Substitutions in a nanobody against a MYB DNA-binding domain-containing protein

The target is a MYB DNA-binding domain-containing protein from Onygenales.

Target sequence: MPDPAPRPRGPKLKFTPEEDSLLVELKENKNLTWKQIADFFPGRTSGTLQVRYCTKLKAKATVWTDEAVQRLRNAIQDYENDRWRVIATKVGSGFSPAACREKAAEL

Starting nanobody, numbered sequentially rather than by an antibody scheme: DVQLVESGGGLVQAGGSLRLSCAASGFTISNAAMYWGRQAPGKGREWVSGISRSGGYTYYASSVKGRFTISRDNAKNTLYLQMNNLKPEDTALYYCATFLLSNSPGGRVTRYWGQGTQVTVSS

In silico complex, binder last:
């Protein structure tokens, strides 16, 4: 049964999580215009994609409570305490965290 | 019916190269945007690369830009991912994907992806 080719049909075509993640990747990691981004999405217009991104997906203002700030400080400290062990693992065997830290100070 | 079948994965040493293929059937790839995604152990899925419906625009994740190249062969209805200078952090299940607009009443976007091909990069 042939369907009339309605299009685009705005909010009736629900965005999936995969479409949302793709839209974010295309907009934030590339200098593509909205018309170019629309070439990646069947059934979506550049206007619909722009509205979706700007109203739903673009990073929103963050509320930093004192508790959230403290969790951030703790996470940063935990990462810094482990930073050079992780780096040494990536450099490979025979390179201690201390050696990597000392060499990095010279770069 | 729409199917996507990936191949070309395997075990490769760091610095090496692999070429992944995605054989499509049930639609013409030159009329659709096509994507590669991957999922590493213990991580969520991420988009790796895409090629637009027209073929005029490509996308690469920052982690692979300059090392990976997406292409398609319309005569073979096949999507490719050339992966060069592979790193252990590229180890993942790689899958191709597309979104197709159906002819059904109301118009419906259906997502398709294959089962994937494993890429393992040893140090």
């Amino acid at each position: 049964m042939p369907d009339p080719a309605p299009r685009p049909r705005g909010p009736k075509l629900k965005f999936t999580p995969e479409e949302d993640s793709l839209l974010v990747e295309l907009k934030e990691n590339k200098n593509l215009t909205w018309k170019q981004i629309a070439d990646f999405f069947p059934g979506r217009t550049s206007g619909t994609l722009q509205v979706r991104y700007c109203t739903k997906l673009k990073a929103k203002a963050t509320v930093w409570t004192d508790e959230a700030v403290q969790r951030l400080r703790n996470a940063i400290q935990d990462y810094e305490n482990d930073r050079w062990r992780v780096i040494a693992t990536k450099v490979g065997s025979g390179f201690s965290p201390a050696a990597c830290r000392e060499k990095a100070a010279e770069l | 019916d729409v199917q996507l079948v990936e191949s070309g994965g395997g075990l490769v040493q760091a610095g090496g190269s692999l070429r992944l293929s995605c054989a499509a059937s049930g639609f013409t790839i030159s009329n659709a945007a096509m994507y590669w995604g991957r999922q590493a152990p213990g991580k969520g899925r991420e988009w790796v690369s895409g090629i637009s419906r027209s073929g005029g625009y490509t996308y690469y994740a920052s982690s692979v830009k300059g090392r990976f190249t997406i292409s398609r062969d319309n005569a073979k209805n096949t999507l490719y991912l050339q992966m060069n200078n592979l790193k252990p952090e590229d180890t993942a299940l790689y899958y191709c994907a597309t979104f197709l607009l159906s002819n059904s009443p109301g118009g419906r976007v259906t997502r398709y992806w294959g089962q994937g091909t494993q890429v393992t990069v040893s140090s």

All structures and outcomes here come from comparing computed models of the interface, and none is measured.

1. Is the binder with tryptophan in place of Tyr35 predicted to improve on the starting design? No, the two are roughly equal. In CDR1, Tyr35 rests against target Leu22 and Phe40 and hydrogen-bonds to the Phe40 backbone. Tryptophan gives up that bond but reaches target Leu26, while binder Trp47 loses its hold on target Ser21. The gains and losses may cancel, and the starting design remains the incumbent.

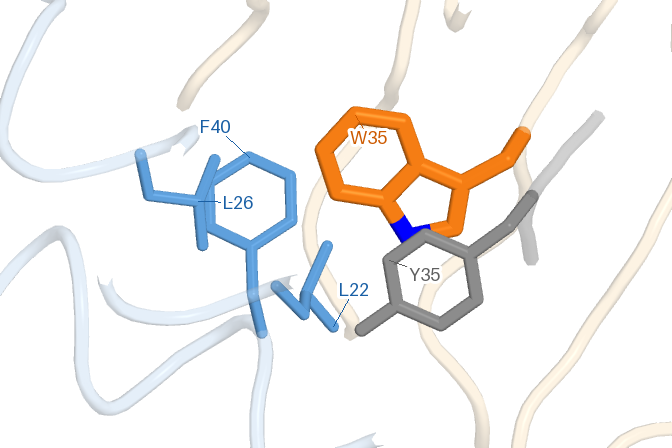
Tryptophan (orange) in place of binder Tyr35 (gray), with target Leu22, Leu26 and Phe40 in blue. The close-ups each come from a single predicted structure, whose polar contacts are dashed; the text goes by what most predictions agree on, which may be fewer bonds.

2. What does lysine in place of Pro105 do to predicted binding? Essentially nothing. Neither residue makes lasting contact with the target from this CDR3 position. A salt bridge appears elsewhere, between binder Arg45 and target Glu18, but brings no evident benefit. Proline stays.

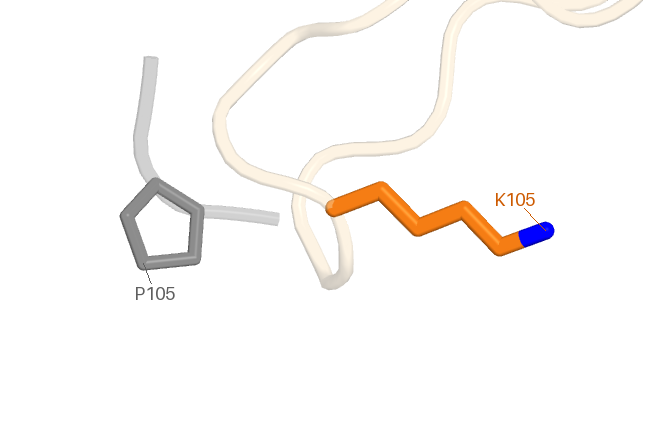
Lysine in place of Pro105, with the old binder laid onto the new pose and no target residue near enough to draw.

3. Does glutamate in place of Val109 leave predicted affinity intact? No, it drops. This CDR3 valine lies against target Pro42, and with glutamate the binder cannot be placed reliably. One plausible cause is repulsion between the new negative charge and nearby target Glu19.

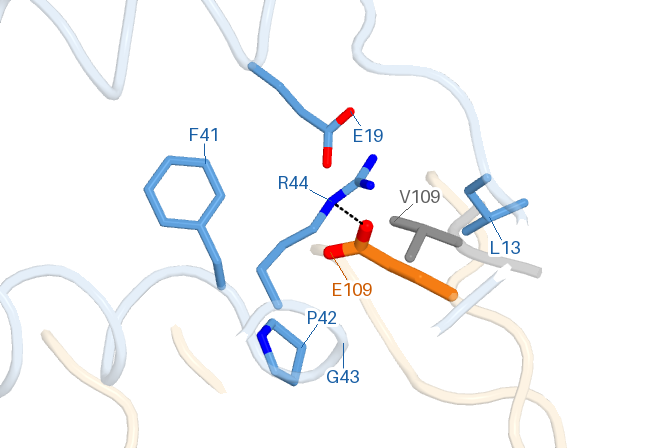
Glutamate in place of Val109, with target residues including Glu19, Phe41 and Pro42.

4. Up, down or flat: where does alanine in place of Arg111 send predicted binding? Up. The CDR3 arginine forms a salt bridge with target Glu18, which alanine only grazes, and binder Phe99 now gains contact with target Leu22. A salt bridge does not always repay the cost of ordering and desolvating a long side chain, and removing this one may let Phe99 settle better. The Ala111 design becomes the incumbent.

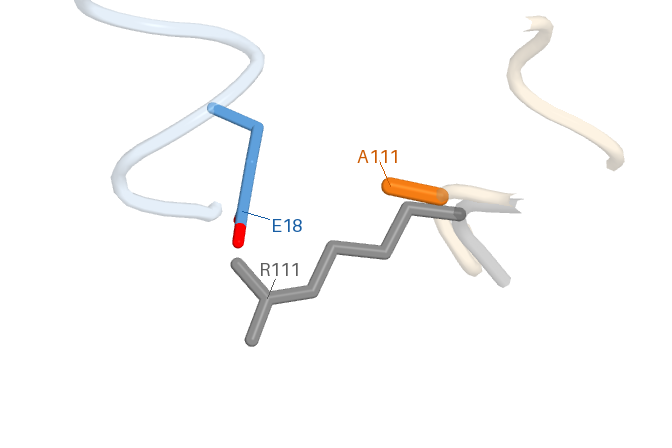
Alanine in place of Arg111 beside target Glu18, with the old binder laid onto the new pose.

5. Does predicted binding rise with arginine in place of Tyr57? Yes, it rises. In CDR2, the tyrosine's packing against target Gln36, Asp39 and Phe40 gives way to a salt bridge with Asp39, and the binder shifts. Its framework Trp47 trades a hydrogen bond to target Ser21 for a backbone hydrogen bond to target Glu25 and contact with target Leu26 and Leu32. Binder Tyr35, meanwhile, loses touch with target Phe40. The gain could come from the charge pair, the new seating or both. Arg57 is carried forward.

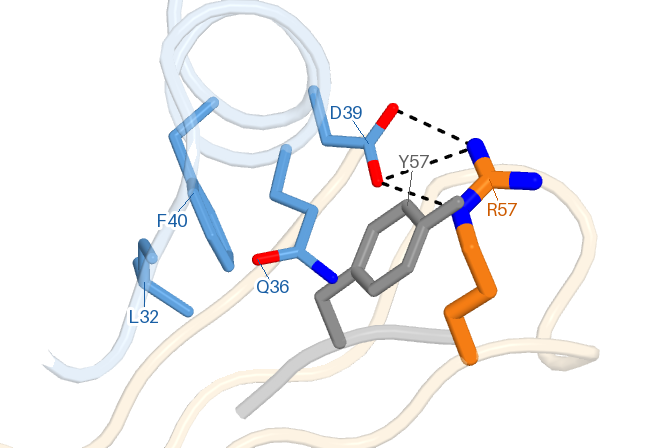
Arginine in place of Tyr57, with target Leu32, Gln36, Asp39 and Phe40.

6. Is serine in place of Tyr59 predicted to improve on the incumbent? No, it is a large step backward. This CDR2 tyrosine now lies against target Gln36 and Phe40 and hydrogen-bonds to target Asp39. With serine, no dependable binding arrangement emerges. Serine keeps a hydroxyl group, but it lacks the ring and is probably too short to make the same bond.

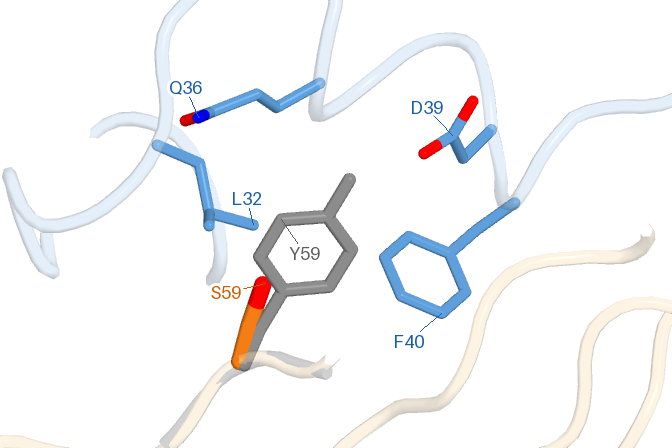
Serine in place of Tyr59, laid onto the earlier design's pose, with target Leu32, Gln36, Asp39 and Phe40.

7. What does tryptophan in place of Tyr35 do to binding in the present incumbent? Predicted binding becomes stronger. Since the shift, the tyrosine touches only target Leu22, whereas tryptophan spans both Leu22 and Phe40. Binder Leu101 also picks up target Leu13. Unlike in design 1, there is no hydrogen bond left to sacrifice here, which may be why the larger ring now pays off. Trp35 joins Arg57 and Ala111 in the incumbent.

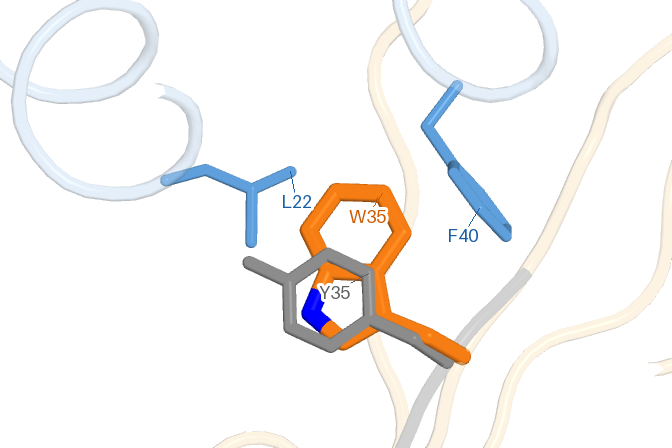
Tryptophan in place of Tyr35, with target Leu22 and Phe40.

8. Does leucine in place of Tyr59 preserve predicted affinity? No, affinity drops. Leucine still meets target Gln36 and Phe40, but loses both the packing and the hydrogen bond with target Asp39. Binder Trp35 also parts from target Phe40. The setback is smaller than with serine, suggesting that hydrophobic bulk does part of the tyrosine's job.

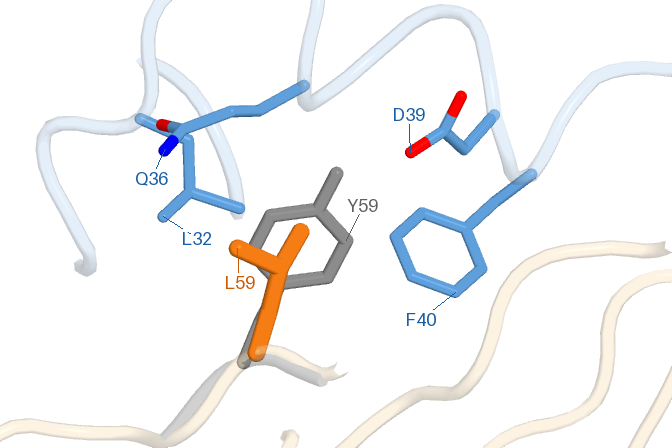
Leucine in place of Tyr59, with target Leu32, Gln36, Asp39 and Phe40.

9. With lysine in place of Met34, is predicted binding up, down or flat? Down. Either CDR1 residue only brushes target Phe40, so the contacts do not explain the loss. This position usually points into a nanobody's core, where a charge could unsettle the neighbouring binder residues Ala33 and Trp35.

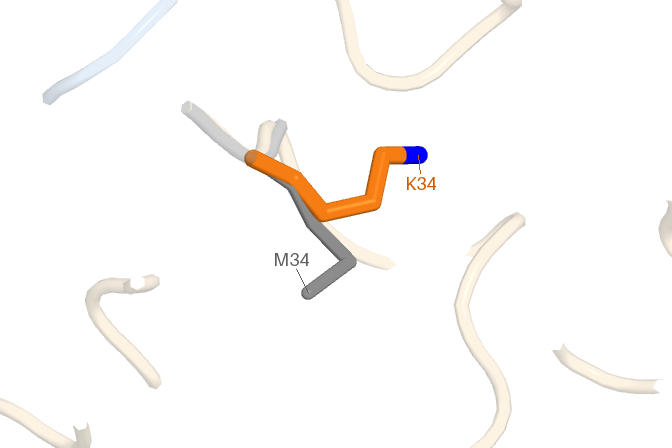
Lysine in place of Met34, with the old binder laid onto the new pose and no target residue near enough to draw.

10. Does asparagine in place of Ser52 raise predicted binding? No, it stays flat. Both small polar residues sit against target Asp39 from CDR2, and asparagine adds no new interaction. The incumbent keeps its serine.

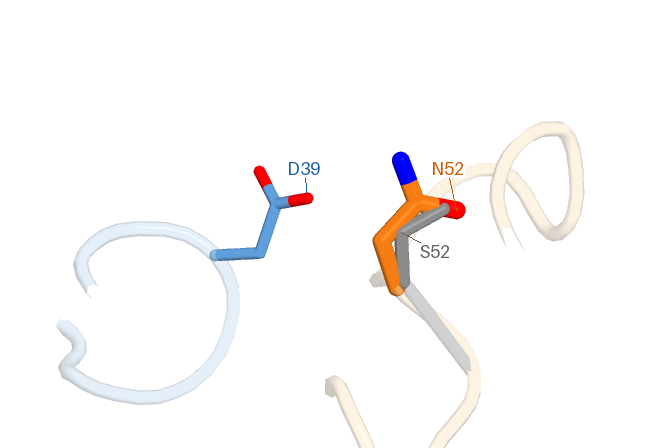
Asparagine in place of Ser52 beside target Asp39, with the old binder laid onto the new pose.

11. Is alanine in place of Phe99 expected to beat the incumbent? No, it fares far worse. From CDR3, the phenylalanine contacts target Glu18, Glu19, Leu22, Phe41 and Pro42, bridging a helix and a loop. With alanine, the binder's position becomes uncertain. A methyl group presumably cannot fill the space that the ring occupies.

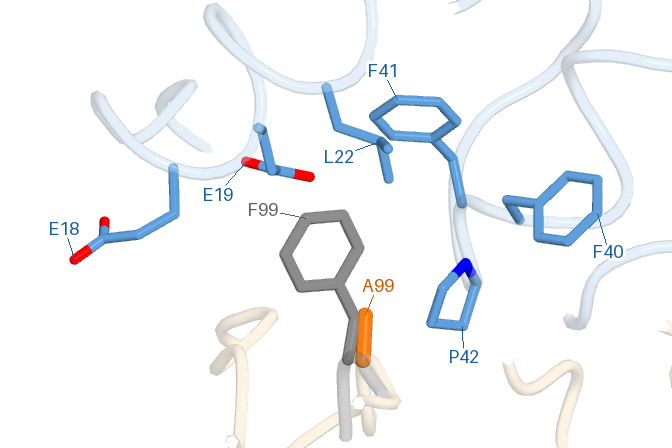
Alanine in place of Phe99, with target Glu18, Glu19, Leu22, Phe40, Phe41 and Pro42.

12. What consequence does isoleucine in place of Trp35 have? Predicted binding becomes much weaker. Tryptophan covers target Leu22 and Phe40, while the isoleucine variant yields no trustworthy model of the complex. Hydrophobicity alone seems insufficient: a short, branched side chain lacks the reach and flat face of either aromatic residue seen here.

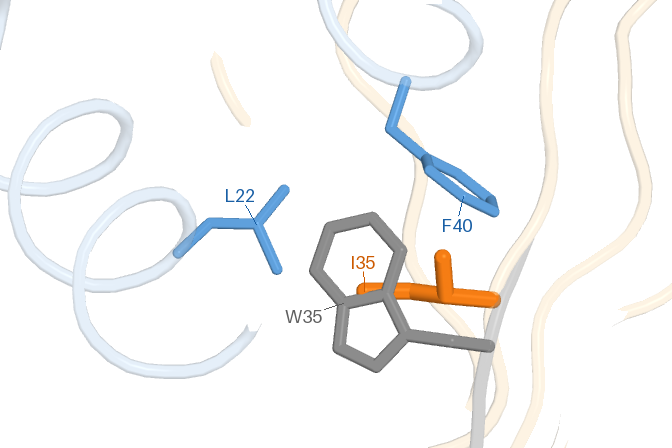
Isoleucine in place of Trp35, with target Leu22 and Phe40.

13. Is predicted affinity intact with valine in place of Ala33? No, it drops sharply. This CDR1 alanine sits against target Phe40. Valine touches target Asp39 as well, and binder Tyr59 gains target Leu32 but no longer packs against Asp39. The salt bridge from binder Glu46 to target Lys30 disappears, as does the contact of binder Leu101 with target Leu13. The added bulk probably props the two surfaces apart at a tight spot.

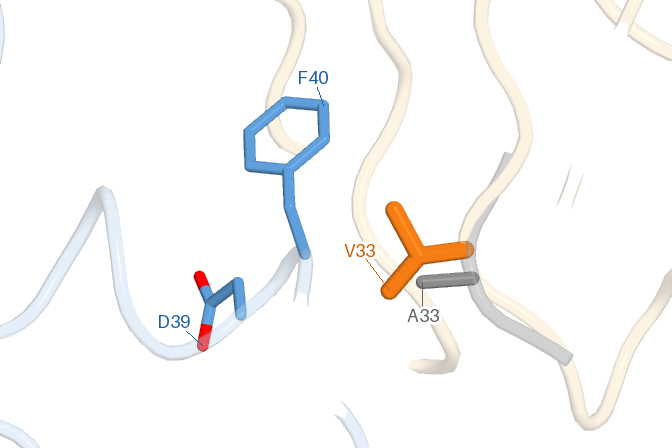
Valine in place of Ala33, with target Asp39 and Phe40.

14. Up, down or flat: how does tyrosine in place of Phe99 affect predicted binding? Far down. Phenylalanine nestles among target residues including Leu22, Phe41 and Pro42, and adding just a hydroxyl leaves the binder without a convincing placement. The site may have no room for that group, or no partner for it once buried. Together with the alanine result, this suggests a closely fitted, nonpolar site.

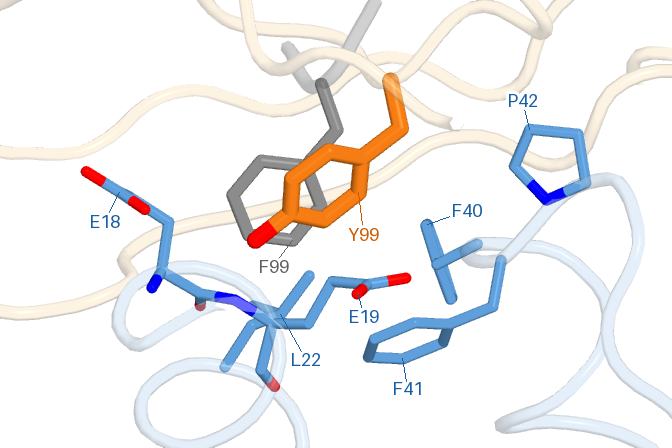
Tyrosine in place of Phe99, with target Glu18, Glu19, Leu22, Phe40, Phe41 and Pro42.

15. Does predicted binding rise with asparagine in place of Met34? No, it holds about level, and methionine stays. Both residues have only marginal contact with target Phe40. Since a neutral polar residue is tolerated, the earlier loss with lysine may reflect its charge or length rather than a need for methionine.

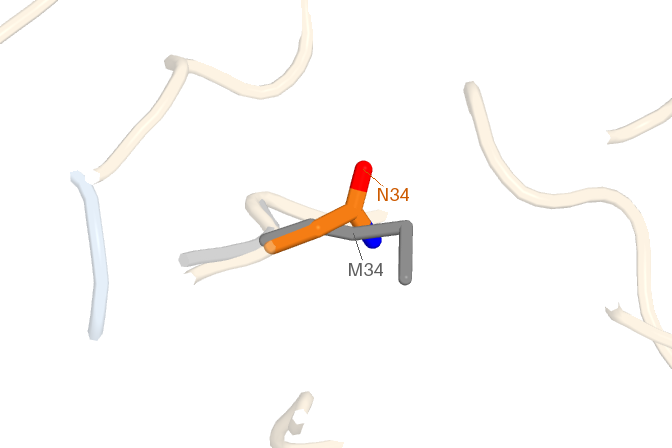
Asparagine in place of Met34, with no target residue near enough to draw.

16. Is phenylalanine in place of Ile51 predicted to be an improvement? No, it is a step backward. Neither CDR2 residue does more than skim target Phe40, but with phenylalanine, binder Trp35 loses its own contact with Phe40. The effect is probably indirect, with the larger ring disturbing the packing that supports the binding face.

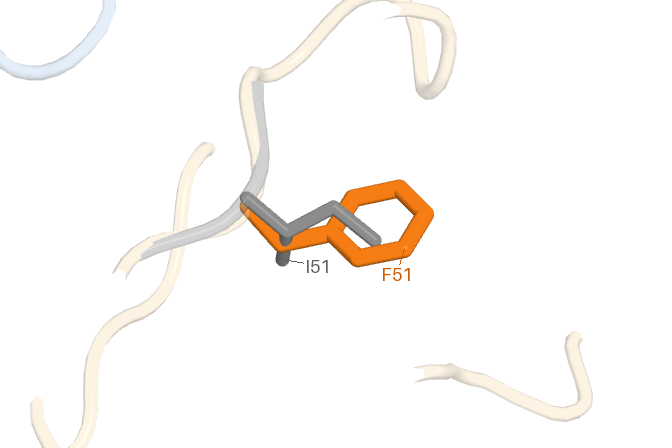
Phenylalanine in place of Ile51, with no target residue near enough to draw.

17. What does asparagine in place of Val109 do to predicted binding? It leaves it about unchanged. Valine now rests on target Glu19. Asparagine hydrogen-bonds to Glu19 and to the backbone of target Pro42, packing against both, and binder Arg108 reaches target Thr16. The new bonds may only repay the cost of stripping water from the amide. Tolerance of a neutral amide fits a charge penalty for glutamate in design 3, although that comparison involves an earlier incumbent. Valine stays.

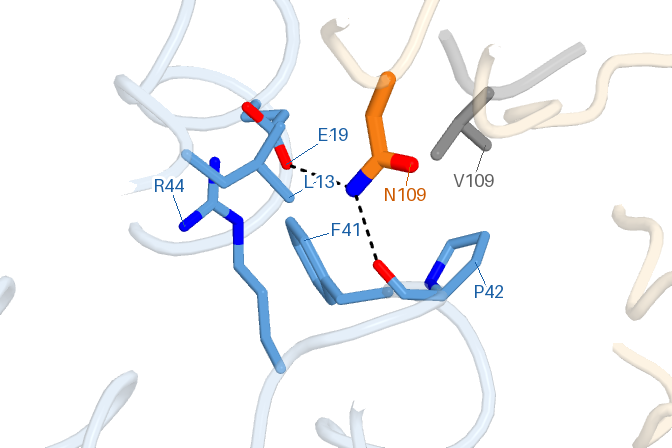
Asparagine in place of Val109, with target residues including Glu19, Phe41 and Pro42.

The best overall is design 7, which has tryptophan in place of Tyr35, arginine in place of Tyr57 and alanine in place of Arg111. It is predicted to bind far better than the starting nanobody, and its interface is modelled with confidence.

Final sequence: DVQLVESGGGLVQAGGSLRLSCAASGFTISNAAMWWGRQAPGKGREWVSGISRSGGRTYYASSVKGRFTISRDNAKNTLYLQMNNLKPEDTALYYCATFLLSNSPGGRVTAYWGQGTQVTVSS

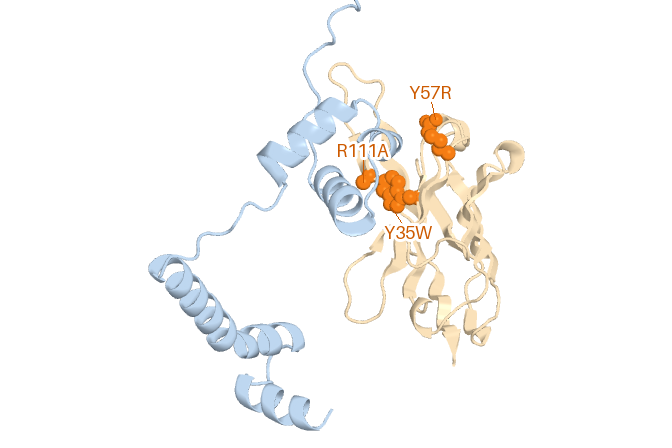
The final complex, with the target in pale blue, the binder in pale orange and the side chains of binder Trp35, Arg57 and Ala111 as orange spheres.

Against this target, the predictions favor a binder that lays well-fitted aromatic rings over the hydrophobic surface around target Leu22, Phe40, Phe41 and Pro42. Binder position 99 does best with phenylalanine, and position 35 with tryptophan once Arg57 and Ala111 are present. Position 59 favors tyrosine, which both covers target Phe40 and hydrogen-bonds to target Asp39, while position 33 favors the small alanine. In the binder's framework, Trp47 makes broad contact and Glu46 pairs with target Lys30, though neither is tested by substitution.

The predicted value of charge depends on where it sits. Arginine is favored at binder position 57, facing target Asp39, yet alanine does better at 111 despite giving up a salt bridge to target Glu18. The binder tolerates asparagine at 34, 52 or 109 and lysine at 105, all without gain.

The predictions argue against removing the rings at binder positions 35, 59 and 99, adding a hydroxyl at 99, adding bulk at 33 or 51, and placing lysine at 34 or glutamate at 109. Above all, they favor keeping the aromatic side chains closely seated around target Leu22 and Phe40.